Student: The target is a bacterial GIY-YIG domain-containing protein: MTQDRKAAIAAYKERKATPGIYLIRCTASGEAWVGSAPDLATIQNRHWFSLRQGGHTQPSLQKAWARHGEATFRFEIVETFAEPDSAPASHSALRDRVRHWADQHGAKPI

The starting design is a 65-residue minibinder: SEAEEKMLEEGDEIAEALPEEKANEAFEEYLLIVRGFVRNGIPLTEKTQRQAKKELKEKVKKLQQ

Folding the sequences together gives this model.
């Protein structure tokens, strides 16, 4: 293992996660989906990987992806919980926050 | 985790088929996939591991051309 790859692994292990709420949008259909993630910096990569494999658990998102293709999809951050006390205090509070953003965008929760 | 460390080692071995600059490019793409699962609490199942390695191998082949 080279020094560059050792450094990449160290950076991967040390980078802080910024939690928050994101939006996925299909520009071809106007459909949108809202979710929350512990690590906003990487949640898009996880979704795109699952969608490319055909194994995403959100059926309407997987169907739209198959119909319209990756190029019509956009990823947007709609809220970050940059400070520890800015995050919702419970899973139900987080779910309500996601529903709020989903309603604002006429979107489905993920 | 054991699955995470196994994937990091296997990814490094696969990327070694490339010259250093291209190996680093392919390996960092692979790390983004792994981090996306681990940091968001999503299990690295055997299926996920196979598919991530498959994508890395495909990237390696493209960069060898």

Where do they meet?

Tutor: All structures and binding effects here are computed by a model, not measured in a laboratory. The binder's second helix lies across the target, flanked by its first and third. One target helix presents Arg5, Ile9 and Tyr12, another presents Arg46, Phe49 and Gln53, and between them lie the loop residues Arg15, Asp39 and Thr42.

Student: What happens when binder Arg35 goes to Gln?

Tutor: It outperforms the start by a wide margin in silico and becomes the running best. On helix 2, the arginine forms a salt bridge with target Asp39 and a hydrogen bond to the backbone of target Arg15, but sits near Arg15's positive charge. Glutamine retains just the packing against target Tyr12, while binder Arg39 takes over the salt bridge. Relief of charge repulsion is a likely explanation.

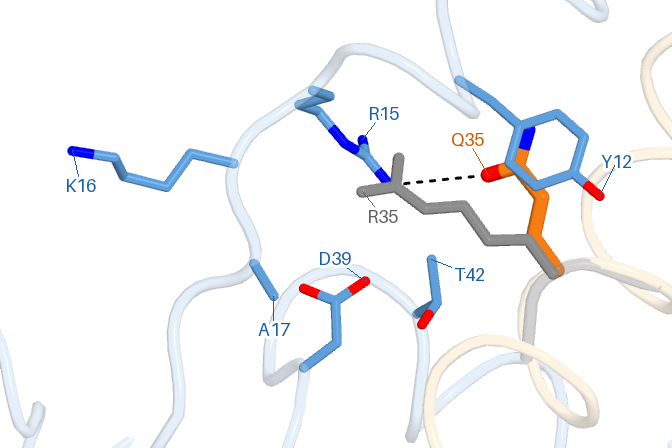
Binder Arg35 (gray) to Gln (orange), with target residues in blue, including Tyr12, Arg15 and Asp39. Dashes in these pictures mark polar contacts in a single prediction; some don't hold up in repeat predictions, and the text doesn't count them.

Student: With that carried forward, what about binder Asn24 to His?

Tutor: The predicted effect is strongly negative, so asparagine stays. From helix 2 it hydrogen-bonds to target Asp4 and Arg5, whereas histidine finds no stable contact. The lost bonds may contribute, but the bulkier ring may simply fit poorly here.

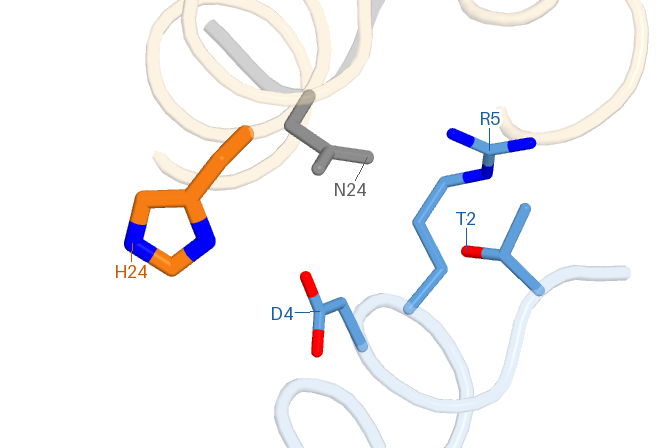
Binder Asn24 to His, beside target Thr2, Asp4 and Arg5.

Student: And binder Leu31 to Phe?

Tutor: This replacement is predicted to be helpful and joins the running best. Midway along helix 2, leucine rests against target Ala8, Ile9 and Tyr12. Phenylalanine keeps Ile9 and Tyr12, although the hydrogen bonds from binder Asn24 to target Asp4 and from binder Arg39 to target Tyr12's backbone disappear. An aromatic ring probably suits this nonpolar surface beside a tyrosine.

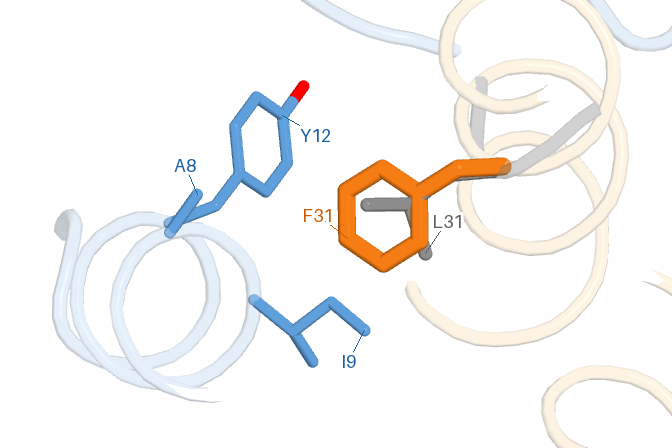
Binder Leu31 to Phe, with target Ala8, Ile9 and Tyr12.

Student: How does binder Glu16 to Ser fare?

Tutor: It is predicted to be harmless, but brings no gain and is not kept. This helix 1 position trades a salt bridge with target Arg5 for a hydrogen bond. Binder Asp12 also pairs with that arginine, which may make the charge dispensable.

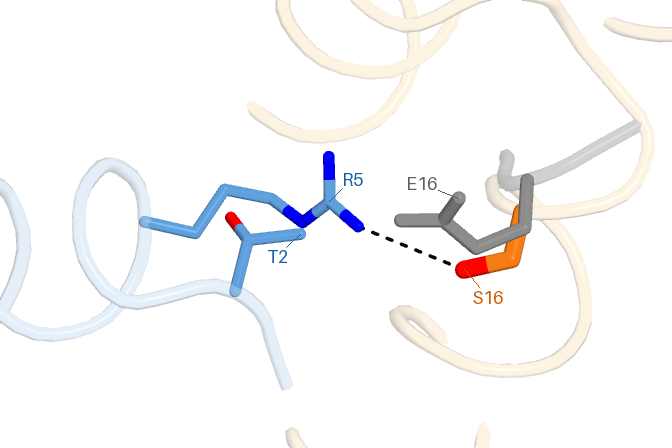
Binder Glu16 to Ser, near target Thr2 and Arg5.

Student: What does the step from binder Gln51 to Asp do?

Tutor: Predicted binding is about the same, and glutamine remains. Both side chains lie against target Phe49 and Gln53 from helix 3, so the shorter, charged one appears to do the same job.

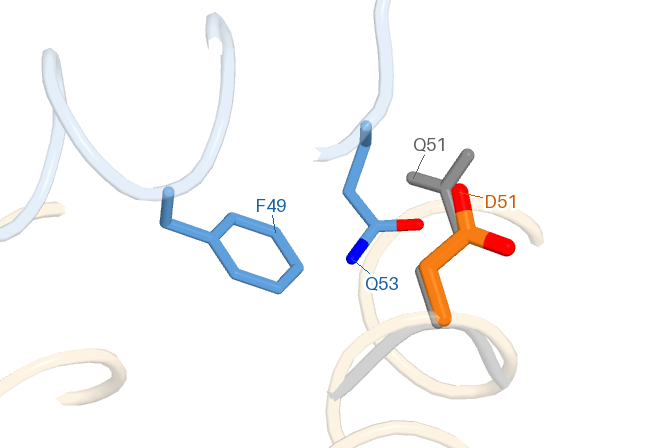
Binder Gln51 to Asp, alongside target Phe49 and Gln53.

Student: What about binder Phe27 to Trp?

Tutor: It is predicted to be tolerated, leaving the running best unchanged. Either ring reaches from helix 2 to target Arg5 and Ile9. Elsewhere, binder Arg39 regains its bond to target Tyr12's backbone, while binder Glu4 loses a salt bridge to target Lys13. The larger ring seems to add little.

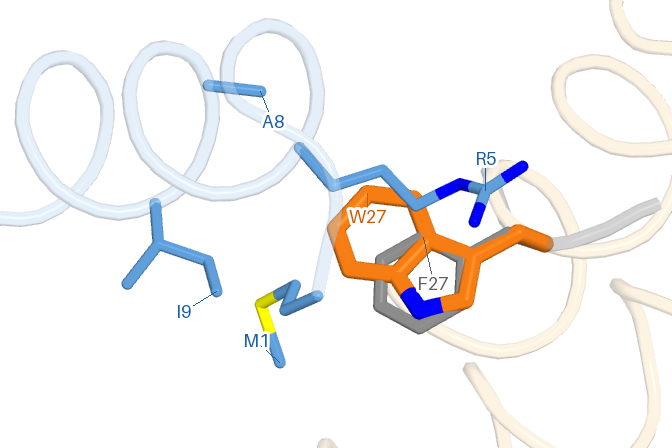
Binder Phe27 to Trp, with target Met1, Arg5, Ala8 and Ile9.

Student: And binder Asn24 to Thr?

Tutor: The predicted effect is neutral, and it is not adopted. In the running best, asparagine hydrogen-bonds to target Arg5, which threonine only grazes. That bond therefore looks expendable, suggesting that histidine's trouble has more to do with size or shape.

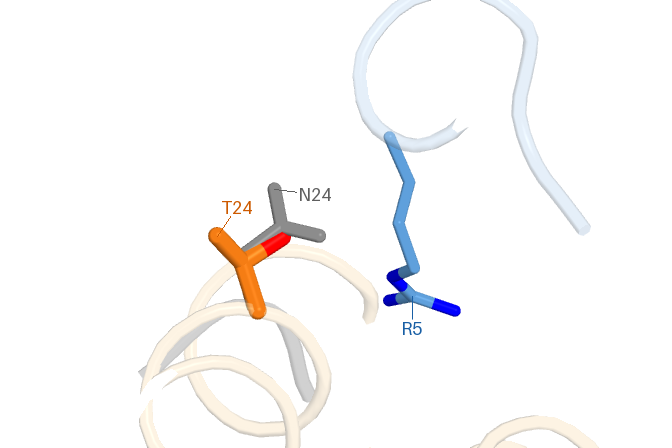
Binder Asn24 to Thr, next to target Arg5.

Student: What comes of binder Gly36 to Trp?

Tutor: It is predicted to be severely damaging and is dropped. Glycine, on helix 2, lightly brushes target Thr42 and Arg46. With tryptophan, the binder cannot be placed reliably, so its contacts are unknown. The helix probably passes too close to the target to admit a large side chain.

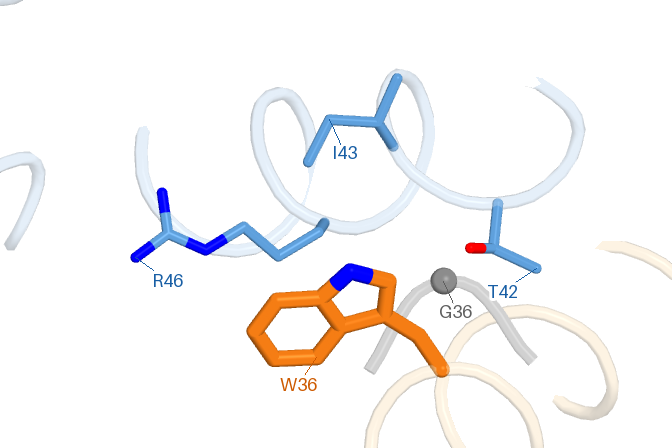
Binder Gly36 to Trp, with target Thr42, Ile43 and Arg46.

Student: And its neighbor, binder Phe37 to Gln?

Tutor: That variant underperforms badly in silico, so phenylalanine stays. The ring packs against target Arg46 and Phe49, which glutamine hardly reaches, and binder Asn40 also loses its hydrogen bond to target Asp39's backbone. A flexible polar amide presumably cannot replace a broad, flat surface against these partners.

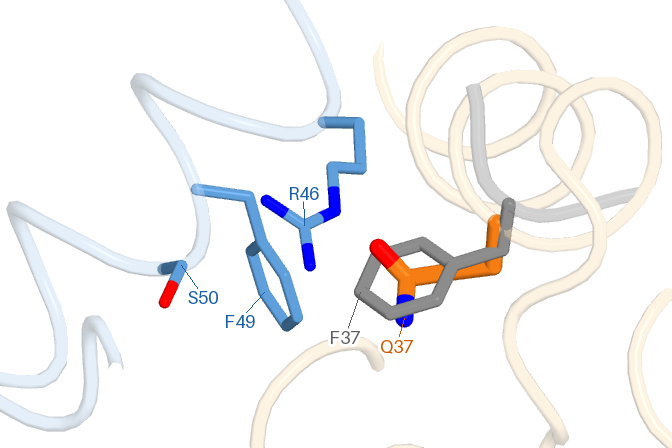
Binder Phe37 to Gln, facing target Arg46, Phe49 and Ser50.

Student: How about binder Phe31 to Ile?

Tutor: It is predicted to bind worse, and Phe31 is retained. Isoleucine touches target Ala8 as well as Ile9 and Tyr12, and the hydrogen bonds seen with leucine return. Those added contacts do not explain the decline, but both aliphatic residues trail phenylalanine, which points to a preference for the ring.

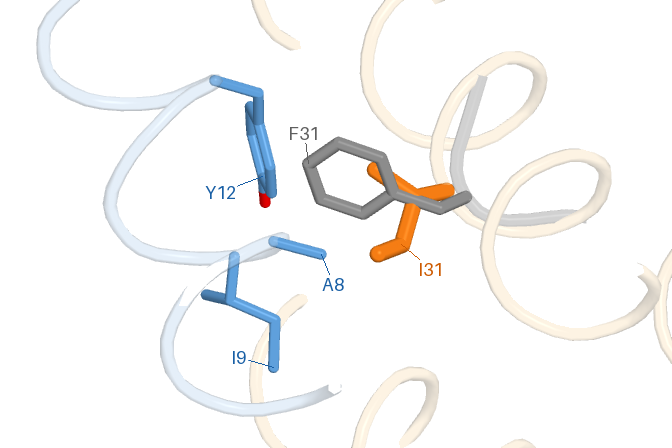
Binder Phe31 to Ile, beside target Ala8, Ile9 and Tyr12.

Student: What happens with binder Ile33 to Leu?

Tutor: The predicted effect is large and negative, so it is set aside. Both isomers sit against target Phe49 from helix 2, and binder Gln51 even gains a hydrogen bond to target Gln53. The contacts leave this unexplained, though the side chain's branching may matter to the fit.

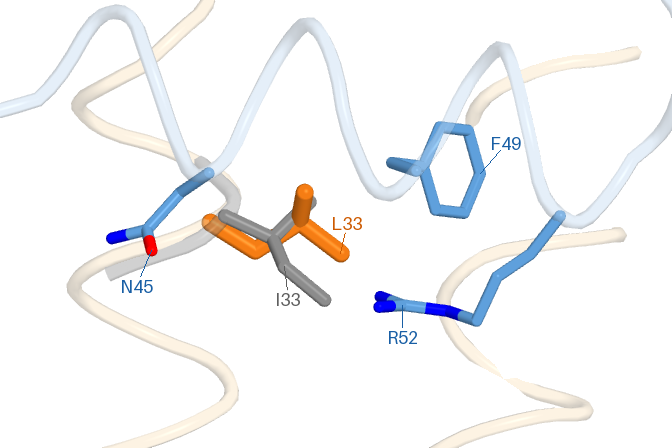
Binder Ile33 to Leu, with target Asn45, Phe49 and Arg52.

Student: And binder Gln35 to Val?

Tutor: It performs on a par with the running best in silico and is not kept. Valine meets target Tyr12 as glutamine does. Binder Leu32 leaves that tyrosine and gains a backbone hydrogen bond to target Asn45, while binder Glu4 loses its salt bridge. Glutamine's amide appears unnecessary.

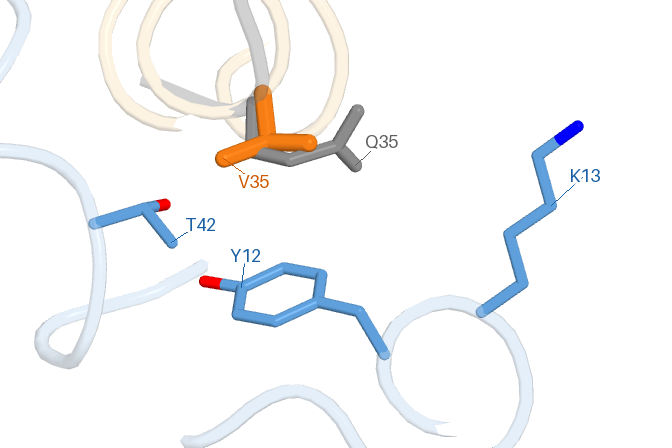
Binder Gln35 to Val, near target Tyr12, Lys13 and Thr42.

Student: What about binder Gln35 to Phe?

Tutor: This is predicted to be tolerated without benefit, so glutamine remains. The ring extends beyond target Tyr12 to Ile9 and Lys13, but binder Phe31 shifts from target Ile9 to Ala8. Such different uncharged residues faring alike suggests that removing arginine is what counts here.

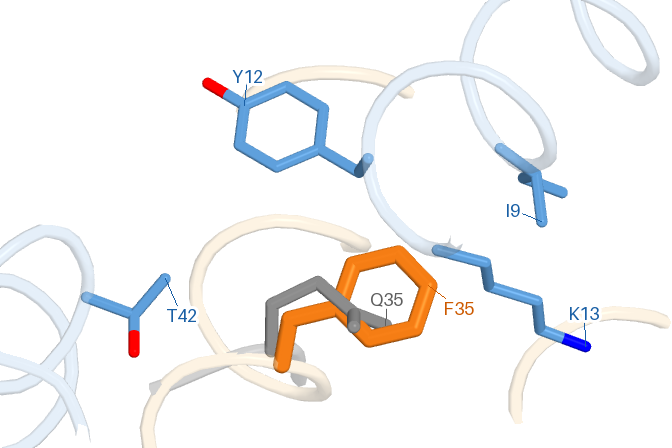
Binder Gln35 to Phe, with target Ile9, Tyr12 and Lys13.

Student: How does binder Leu8 to Val turn out?

Tutor: It is predicted to be harmless, and the running best stands. Leucine on helix 1 packs against target Ile9, while the shorter valine merely skims Ile9 and Met1. Binder Asp12 loses a hydrogen bond to the target backbone as binder Arg39 gains one. Close packing here seems to matter little.

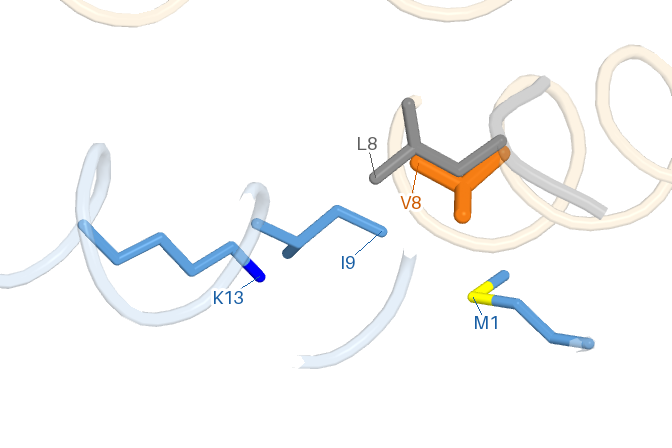
Binder Leu8 to Val, beside target Met1, Ile9 and Lys13.

Student: And the step from binder Ile42 to Ala?

Tutor: It is predicted to be advantageous and is carried into the running best. In the loop after helix 2, either residue touches target Arg46. With alanine, binder Asn40's backbone also hydrogen-bonds to that arginine, binder Leu32 meets target Asn45, and binder Gln35 meets target Thr42. The smaller side chain may let the helix settle closer.

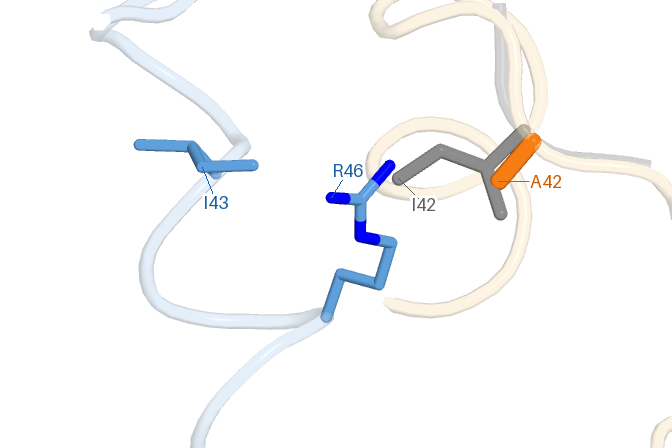
Binder Ile42 to Ala, with target Ile43 and Arg46.

Student: What does binder Asn40 to Leu do?

Tutor: It is predicted to be very harmful and is discarded. At the end of helix 2, asparagine nestles among target Pro38, Asp39 and Ile43, hydrogen-bonding to target Thr42 and the Asp39 backbone. Leucine touches just target Pro38 and Arg46, and binder Gln35, Arg39 and Ala42 lose contacts too. The amide probably anchors this region through bonds a hydrocarbon side chain cannot make.

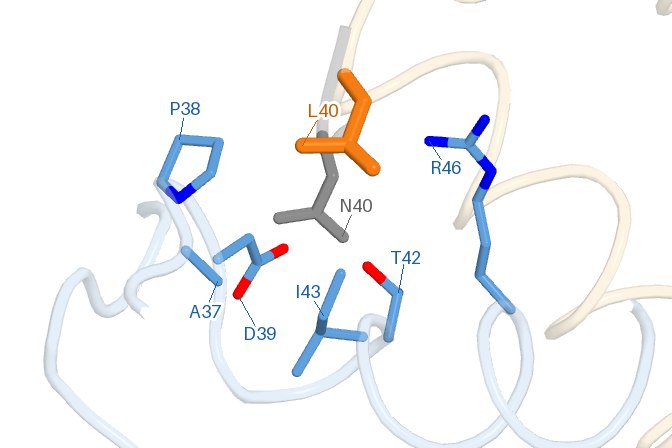
Binder Asn40 to Leu, among target Pro38, Asp39, Thr42, Ile43 and Arg46.

Student: And binder Glu55 to Arg?

Tutor: That variant is predicted to bind far worse, so glutamate stays. From helix 3 it lies against target Phe49, forms a salt bridge with target Arg52 and hydrogen-bonds to target Gln53. Arginine yields no trustworthy arrangement of the complex, plausibly because it turns attraction to Arg52 into repulsion.

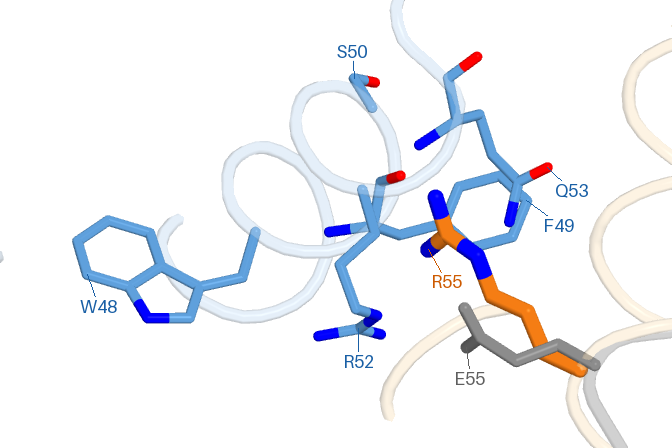
Binder Glu55 to Arg, laid onto the earlier design's pose, with target Phe49, Arg52 and Gln53.

Student: Which design comes out best overall?

Tutor: The one combining Arg35 to Gln, Leu31 to Phe and Ile42 to Ala. It far outperforms the start in silico, and its interface is confidently modelled. Its sequence is: SEAEEKMLEEGDEIAEALPEEKANEAFEEYFLIVQGFVRNGAPLTEKTQRQAKKELKEKVKKLQQ

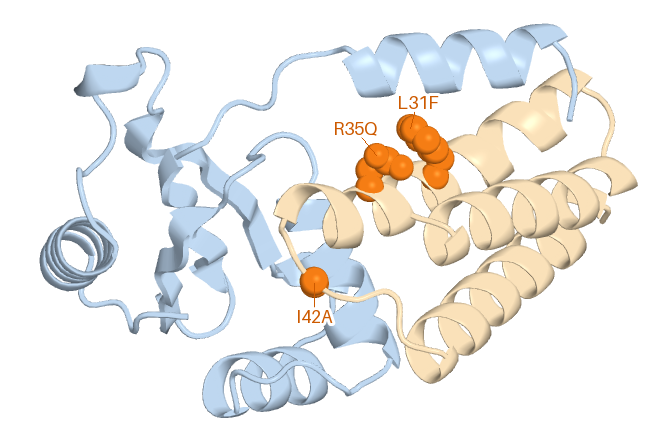
The final complex, with the target pale blue, the binder pale orange and side chains that differ from the start as orange spheres.

Student: So what does this target want from a binder?

Tutor: The predictions favor an interface built on helix 2, with aromatic Phe31 against target Ile9 and Tyr12, aromatic Phe37 against target Arg46 and Phe49, and branched Ile33 also on Phe49. They favor specific polar partners too: binder Asn40's amide at target Asp39 and Thr42, and acidic Glu55 on helix 3 beside target Arg52. Binder position 35 does best uncharged, and position 42 small. Binder positions 8, 16, 27 and 51 accept the replacements tried.

On the binder, the predictions argue against arginine at 35 or 55, where target arginines are close, and against bulk at 24 or 36. They also disfavor giving up the rings at 31 and 37 or the hydrogen bonds at 40, and even swapping Ile33 for its isomer leucine.